# Side-chain swaps in a minibinder for an actinomycete decarboxylase

The target is 2-oxo-4-hydroxy-4-carboxy-5-ureidoimidazoline decarboxylase from Actinomycetes. Its site is a mostly helical surface where methionine and alanine lie among acidic and basic side chains.

Target sequence: MREPSRDDLLACCASTRWADGVAGRPYPDLAGLLDRSDGVLAMLNWADVEEALAAHPRIGDRRQGGDRESAWSRDEQSGTASAEEDVLRRLRAGNAAYEERFGHVYLVCATGRSAPEMLAILEDRLGNVPEKERMVVRDELGKIVRLRLAKLWEEGA

Starting binder, 88 residues: MTEEHKADYYKILFIFKVYYKNAKRSGASEEEIEEIFDEDMEESIKKFPEMFQLIKEKPEHRKFLLEIIDEDGDEELARLLRKQISKV

The two are predicted to dock like this:
């Protein structure tokens, strides 16, 4: 049985409502933690999702902090480290366009994806109606949170 | 139909996608997923009563929800959700 601290949970997802919904109970295994997390995420209002998004860096930006969340972010984006400068420039321009259209950062789970793939996904998602894009954002956030909870569990926190 | 209505319908789709993915990860049979969806639909109706009344009474709302379900591309999920919507 493990009981993740609220601060450890906030490193996985910056939504205070989510962290409070997952905290305060022990979990027998990672599957139980992930199931609880998915259930709480599914019920967040959009303002809670935006709170979580505010802590996420743009794809292609280098995160400098020495804290656990910063290290996880660098690891999650490791596929962009060798990307061509032109692709990274287009990602930064695309991030700006995305934020202008939707009012929040372009969120994509970077694990297992290359920088050109993430650029192509961005270009496709720029065409979504806002309501559909919110659903896609929730789905990508869920993938990121599941990966971070797995890392938290491996670290014994 | 307002943009807020559309946002609500996309949120319902997302909620059931989460339930579906979790059930599939647990190895649930189709019958077990249908039971889960029956329970989760009851909770959704309690939480969003005005939205489900609109789906019941207004064909354009029902049509929009069914269209985004089909657009999602998962045929099994779409069949299960259409079955739930047909009960509304």
């Amino acid at each position: 049985m493990r009981e993740p601290s609220r601060d450890d949970l906030l490193a996985c997802c910056a939504s205070t409502r989510w962290a409070d919904g997952v905290a305060g109970r022990p979990y027998p295994d990672l599957a139980g933690l992930l199931d609880r997390s998915d259930g709480v995420l599914a019920m967040l209002n959009w303002a809670d999702v935006e709170e979580a998004l505010a802590a996420h860096p743009r794809i292609g930006d280098r995160r400098q902090g020495g804290d656990r969340e910063s290290a996880w972010s660098r690891d999650e984006q490791s596929g962009t480290a060798s990307a061509e400068e032109d692709v990274l420039r287009r990602l930064r321009a695309g991030n700006a366009a995305y934020e202008e259209r939707f009012g929040h950062v372009y969120l994509v789970c970077a694990t297992g994806r290359s920088a050109p793939e993430m650029l192509a996904i961005l270009e496709d998602r720029l065409g979504n109606v806002p309501e559909k894009e919110r659903m896609v954002v929730r789905d990508e956030l869920g993938k990121i949170v599941r990966l971070r909870l797995a890392k938290l569990w491996e670290e014994g926190a | 139909m307002t943009e807020e209505h559309k946002a609500d319908y996309y949120k319902i789709l997302f909620i059931f996608k989460v339930y579906y993915k979790n059930a599939k990860r647990s190895g649930a049979s189709e019958e077990e997923i249908e039971e889960i969806f029956d329970e989760d639909m009851e909770e959704s109706i309690k939480k969003f009563p005005e939205m489900f009344q609109l789906i019941k009474e207004k064909p354009e709302h029902r049509k929009f929800l069914l269209e985004i379900i089909d657009e999602d591309g998962d045929e099994e999920l779409a069949r299960l959700l259409r079955k739930q919507i047909s009960k509304v």

All structures and outcomes here are computed, with each swap's effect inferred from a prediction and never measured. Each trial is compared with the baseline, the best design so far.

## Helix 4 and the aromatic residues of helix 1

Q: Gain, loss or no change from D72Y in the binder?

A: A large predicted loss. Binder Asp72, on helix 4, has no consistent contact with the target, yet with tyrosine there the binder cannot be placed reliably. The contacts do not explain this. Asp72 stays.

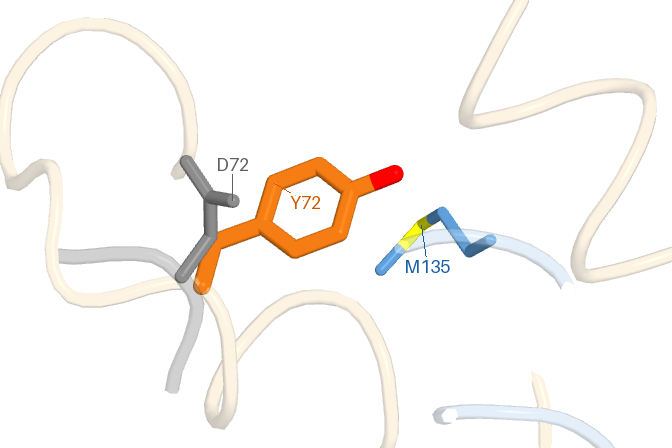
D72Y near target Met135, with the old side chain in gray, the new one in orange and the target residue in blue. In every panel, a dashed line is a polar contact in that particular model; the text follows the consensus of the predictions, so the two can differ.

Q: What would you expect Y10F to do to the strength of binding, if anything?

A: It is predicted to weaken it greatly. Binder Tyr10, on helix 1, rests against target Glu131, Lys132 and Met135. Phenylalanine lacks only the hydroxyl, but the variant has no dependable docking arrangement. This may reflect a fragile starting interface more than a need for the hydroxyl. Tyr10 stays.

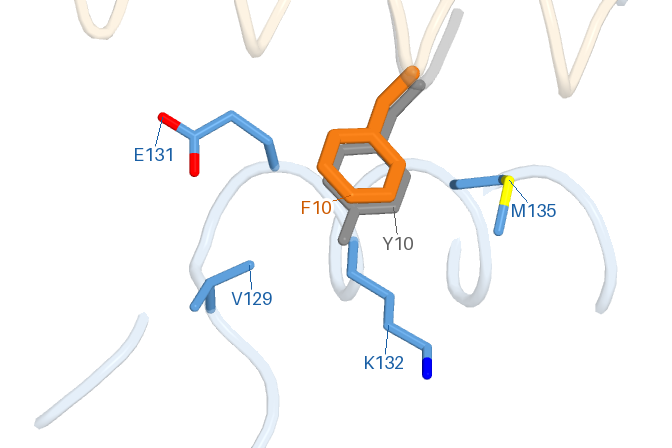
Y10F with target Val129, Glu131, Lys132 and Met135.

Q: Does F14K strengthen or weaken the complex?

A: It sharply weakens the modelled complex. Binder Phe14, midway along helix 1, lies against target Ala42, Met135, Arg138 and Asp139, spanning both helical stretches of the site. With lysine, the binder's placement becomes uncertain. A flexible, charged chain probably replaces the broad nonpolar ring poorly, especially beside Arg138. Phe14 stays.

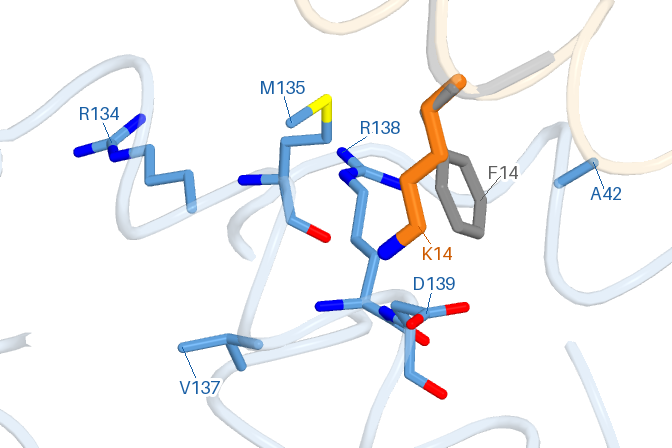
F14K, laid onto the earlier design's pose, with target residues including Ala42, Met135, Arg138 and Asp139.

## The rim of the interface

Q: Would S26R tighten or loosen the grip on the target?

A: Tighten it, by prediction. Neither serine nor arginine at this position, late in helix 1, makes a lasting target contact in this comparison. Elsewhere, binder Lys11 loses its hydrogen bond to the target's Leu44 backbone, and binder Ile15 loses contact with target Ala42. These changes do not explain the gain, though longer-range attraction to the site's acidic residues might contribute. S26R joins the baseline.

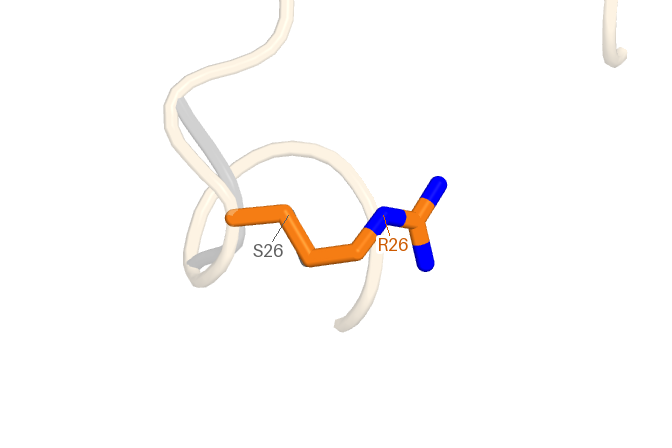
S26R, with no target residue close enough to be drawn.

Q: With Arg26 in place, how does the D72Y variant compare with the baseline in affinity?

A: Its predicted affinity falls short. Binder Asp72 now grazes target Met135, whereas tyrosine finds no regular partner. Binder Ala7 also parts from target Glu131, and binder Leu13 from Met135. The bulky ring may disturb how helix 1 sits against the site. Asp72 stays.

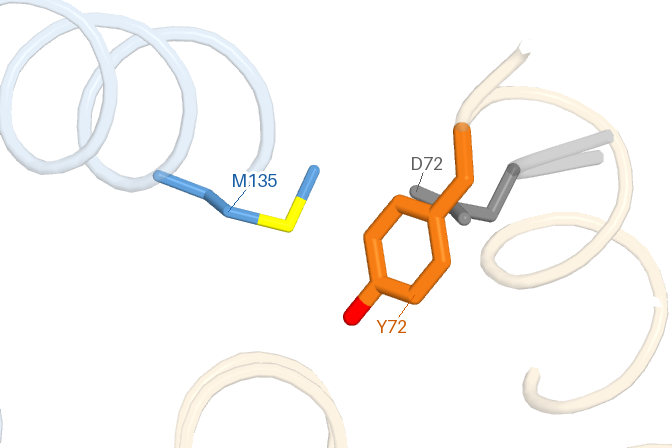
D72Y beside target Met135.

## Helix 1 facing target Glu131 and Arg138

Q: Does the K11G variant lose affinity, gain it or keep it?

A: It loses a great deal of predicted affinity. Binder Lys11 sits near target Arg138, an unfavorable pairing of positive charges. Glycine removes that repulsion, but the prediction no longer settles on a bound arrangement. A likely reason is that glycine leaves no side chain to reach the target and also destabilizes helices. The swap is dropped.

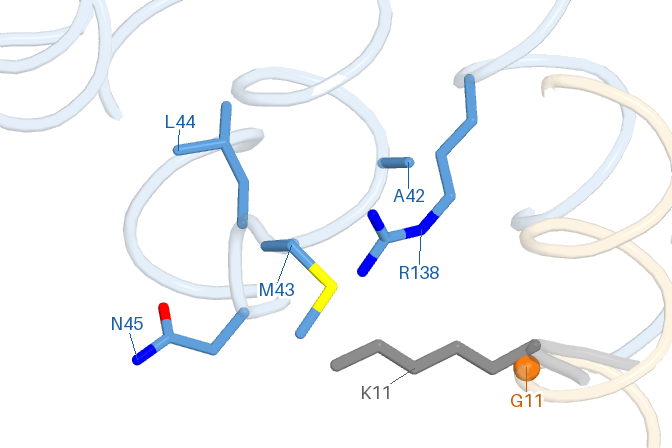
K11G with target Ala42, Met43, Leu44, Asn45 and Arg138.

Q: Gain, loss or no change from Y10W?

A: A computed loss. Tryptophan meets target Glu131, Lys132 and Met135 just as binder Tyr10 does, but binder Ala7 loses its contact with Glu131. The larger ring gains no new partner and may nudge the start of helix 1 away. Tyr10 stays.

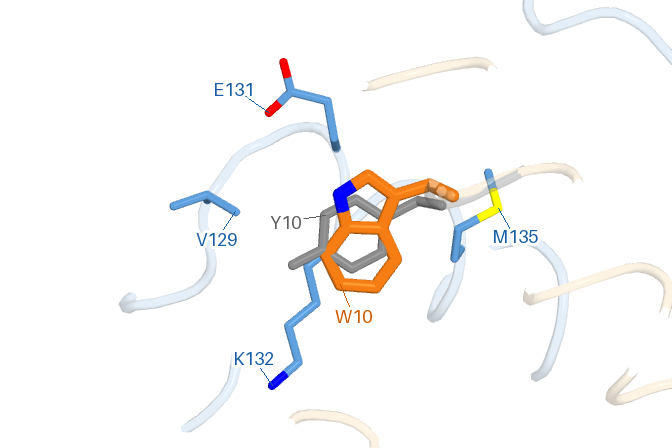
Y10W with target Val129, Glu131, Lys132 and Met135.

Q: What would you expect E3K to do to the strength of binding?

A: It is expected to strengthen it. Binder Glu3, at the start of helix 1, holds a negative charge close to target Glu131. Lysine only brushes that residue, with no salt bridge, so the benefit probably comes from relieving repulsion. E3K joins S26R in the baseline.

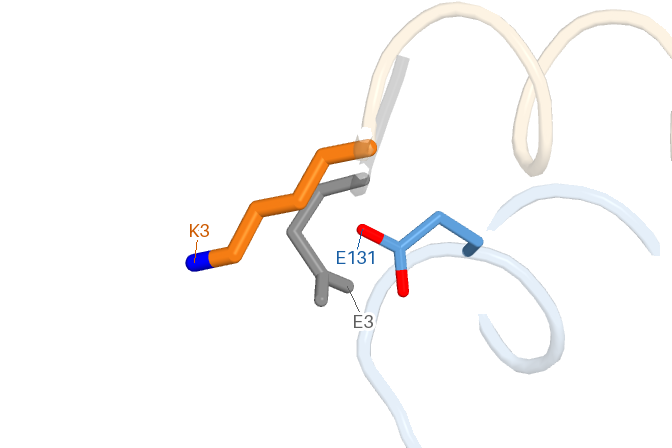
E3K beside target Glu131.

Q: Does K11Q strengthen or weaken the complex?

A: It greatly strengthens the modelled complex. In this baseline, binder Lys11 again hydrogen-bonds to the target's Leu44 backbone, but it remains close to the like charge of target Arg138. Glutamine keeps the Leu44 bond, adds a bond to the backbone of target Ala42, and both hydrogen-bonds to Arg138 and lies against it.

A neutral amide can donate and accept hydrogen bonds, which plausibly turns Arg138 from a repelling neighbor into a partner. Other contacts appear too: binder Val18 meets target Ala42, binder Arg26 forms a salt bridge with target Asp35, and binder Lys47, on helix 2, hydrogen-bonds to the target's Met43 backbone. K11Q is carried forward with E3K/S26R.

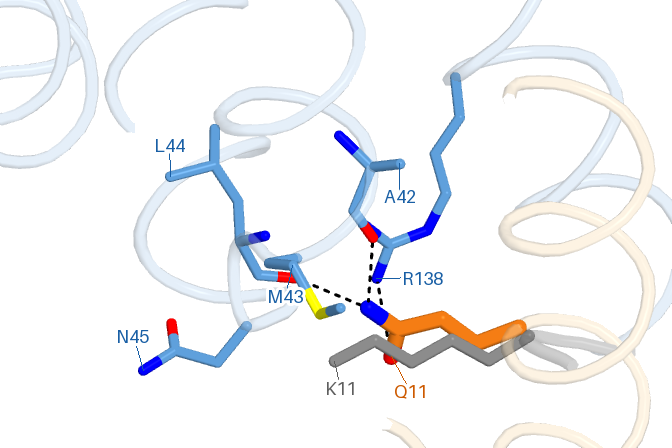
K11Q with target Ala42, Met43, Leu44, Asn45 and Arg138.

Q: Would K3N tighten or loosen the grip on the target?

A: Neither, by prediction. Binder Lys3 now rests against target Glu131, and asparagine does the same. Binder Lys47 gains a hydrogen bond to target Asn45 without a clear benefit. Since a neutral residue serves about as well as a positive one, avoiding negative charge seems to be what matters at position 3. Lys3 stays.

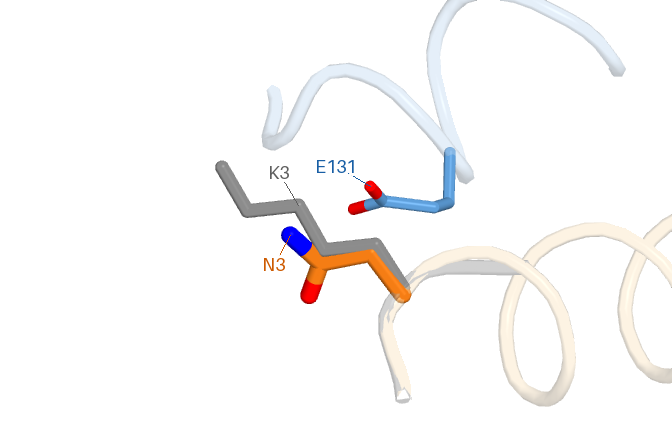
K3N beside target Glu131.

Q: On the E3K/K11Q/S26R baseline, how does Y10F compare in affinity?

A: It closely matches the baseline in predicted affinity. Phenylalanine keeps the contacts of binder Tyr10 with target Glu131, Lys132 and Met135, while binder Glu43 comes against target Met43. The swap that is so costly in the starting design is tolerated here, perhaps because the interface is better anchored elsewhere. Tyr10 stays, although its hydroxyl appears dispensable in this setting.

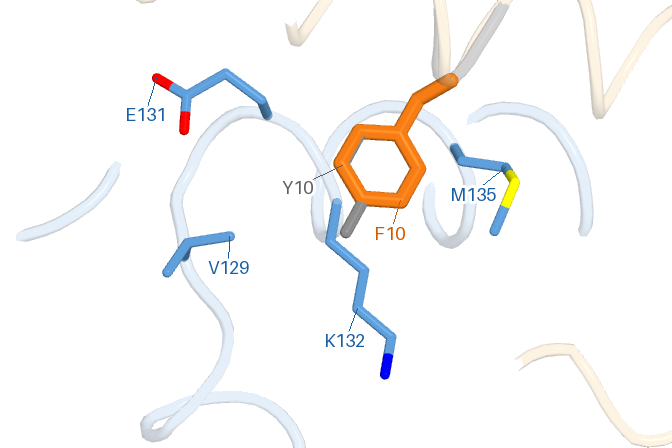
Y10F among target Val129, Glu131, Lys132 and Met135.

## The flanks and the patch around target Glu131

Q: Does the F64Y variant lose affinity, gain it or keep it?

A: Predicted affinity is about preserved. Binder Phe64, on helix 4, has no persistent target contact. Tyrosine just reaches target Glu131, while binder Lys3 loses its contact there. The added hydroxyl seems too peripheral to matter much, and Phe64 stays.

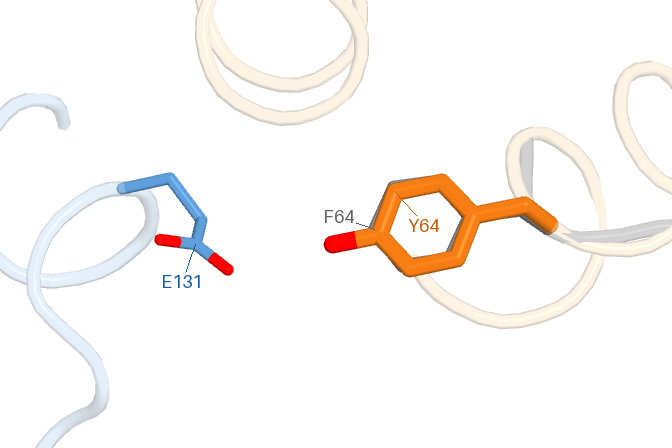
F64Y near target Glu131.

Q: Gain, loss or no change from E4R?

A: Essentially no predicted change. Binder Glu4, early in helix 1, makes only glancing contact with target Arg134, and arginine makes none that lasts. Tolerance of a full charge reversal suggests that this position contributes little. Glu4 stays.

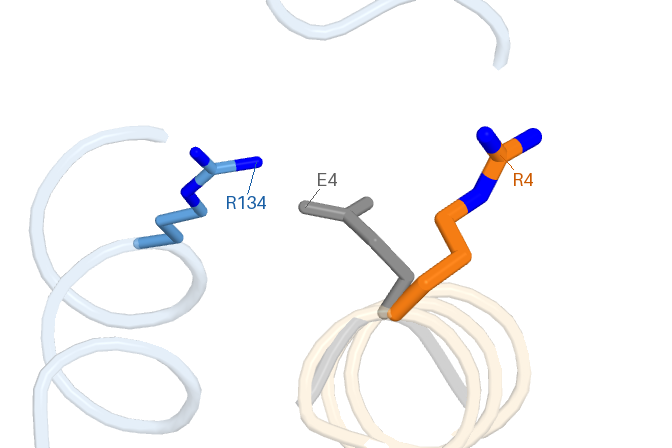
E4R near target Arg134.

Q: What would you expect N22R to do to the strength of binding?

A: Probably nothing, according to the prediction. Binder Asn22, on helix 1, hydrogen-bonds to target Asp38. Arginine gives up that bond and leans on target Asp35, while binder Arg25 gains a salt bridge to Asp35. The loss and gains along this acidic patch may cancel. Asn22 stays.

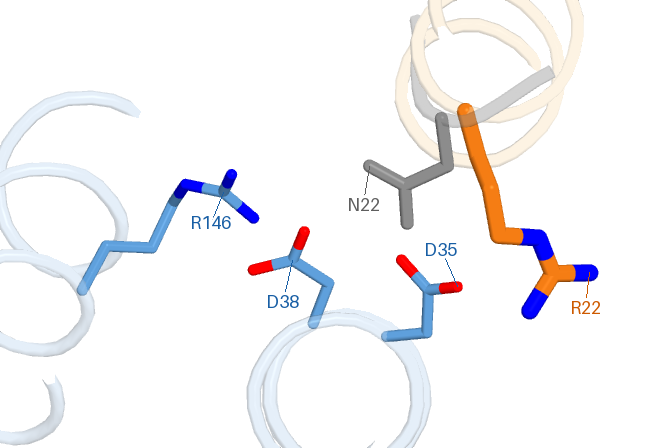
N22R with target Asp35, Asp38 and Arg146.

Q: Does K6M strengthen or weaken the complex?

A: It does neither to the modelled complex. Binder Lys6, on helix 1, lies against target Glu131, as does methionine. The contact probably depends more on a long side chain than on its charge. Lys6 stays.

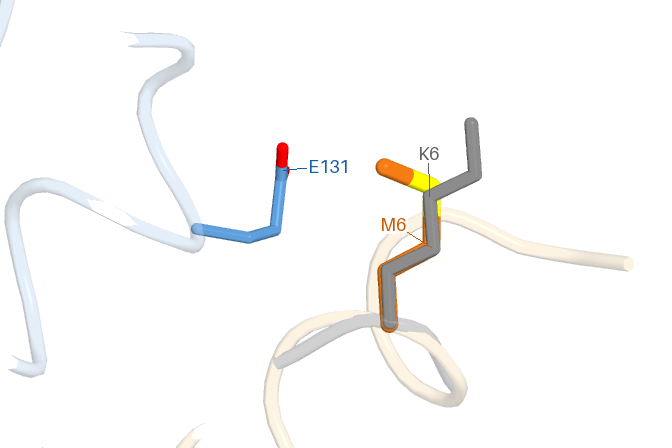
K6M beside target Glu131.

Q: Would Y10I tighten or loosen the grip on the target?

A: It is predicted to loosen it greatly. Isoleucine keeps the contacts of binder Tyr10 with target Glu131 and Met135 but no longer reaches Lys132. Binder Lys3, Lys6 and Ala7 all lose contact with Glu131 as well. A short, branched side chain apparently cannot seat this end of helix 1 as a flat ring can. Tyr10 stays.

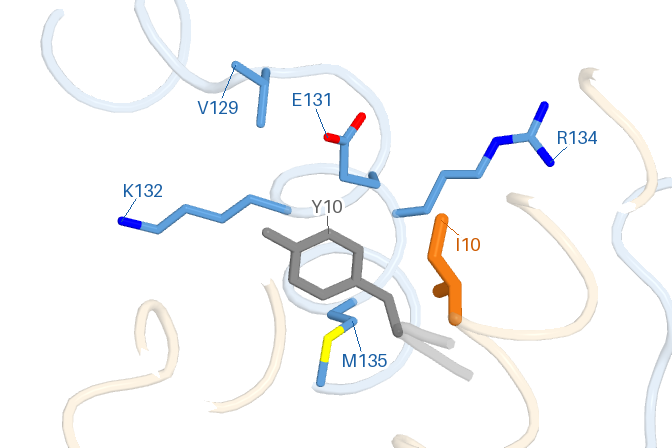
Y10I with target Val129, Glu131, Lys132, Arg134 and Met135.

## The whole interface

The best design in the series is E3K/K11Q/S26R. It ranks far above the start in the predictions, and its interface is modelled with confidence.

Its sequence: MTKEHKADYYQILFIFKVYYKNAKRRGASEEEIEEIFDEDMEESIKKFPEMFQLIKEKPEHRKFLLEIIDEDGDEELARLLRKQISKV

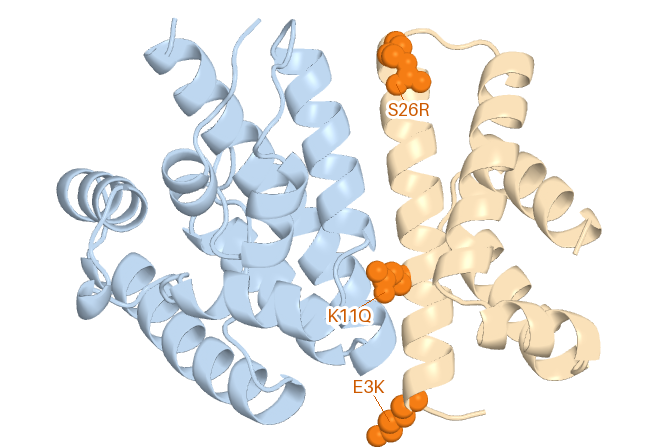
The whole final complex, with the target in pale blue, the binder in pale orange and the E3K/K11Q/S26R side chains as orange spheres.

The predictions favor an interface carried by binder helix 1. At its center, they favor glutamine at position 11, hydrogen-bonding to target Arg138 and the backbone of Ala42 and Leu44, and phenylalanine at 14, between target Ala42 and Met135. Position 10 is best served by tyrosine, with phenylalanine matching it only in the improved design. Binder Leu13, Ile15 and Val18 add nonpolar contact, though no trial varies them.

Toward the ends of the helix, the predictions favor lysine or asparagine at position 3, facing target Glu131, and arginine at 26, near target Asp35. Binder Lys21 and Arg25, also unvaried, form salt bridges with target Asp139 and Asp38 respectively. Binder positions 4, 6, 22 and 64 tolerate the swaps tried.

In the binder, the predictions argue against negative charge at 3, positive charge or glycine at 11, lysine at 14, tryptophan or isoleucine at 10, and tyrosine at 72.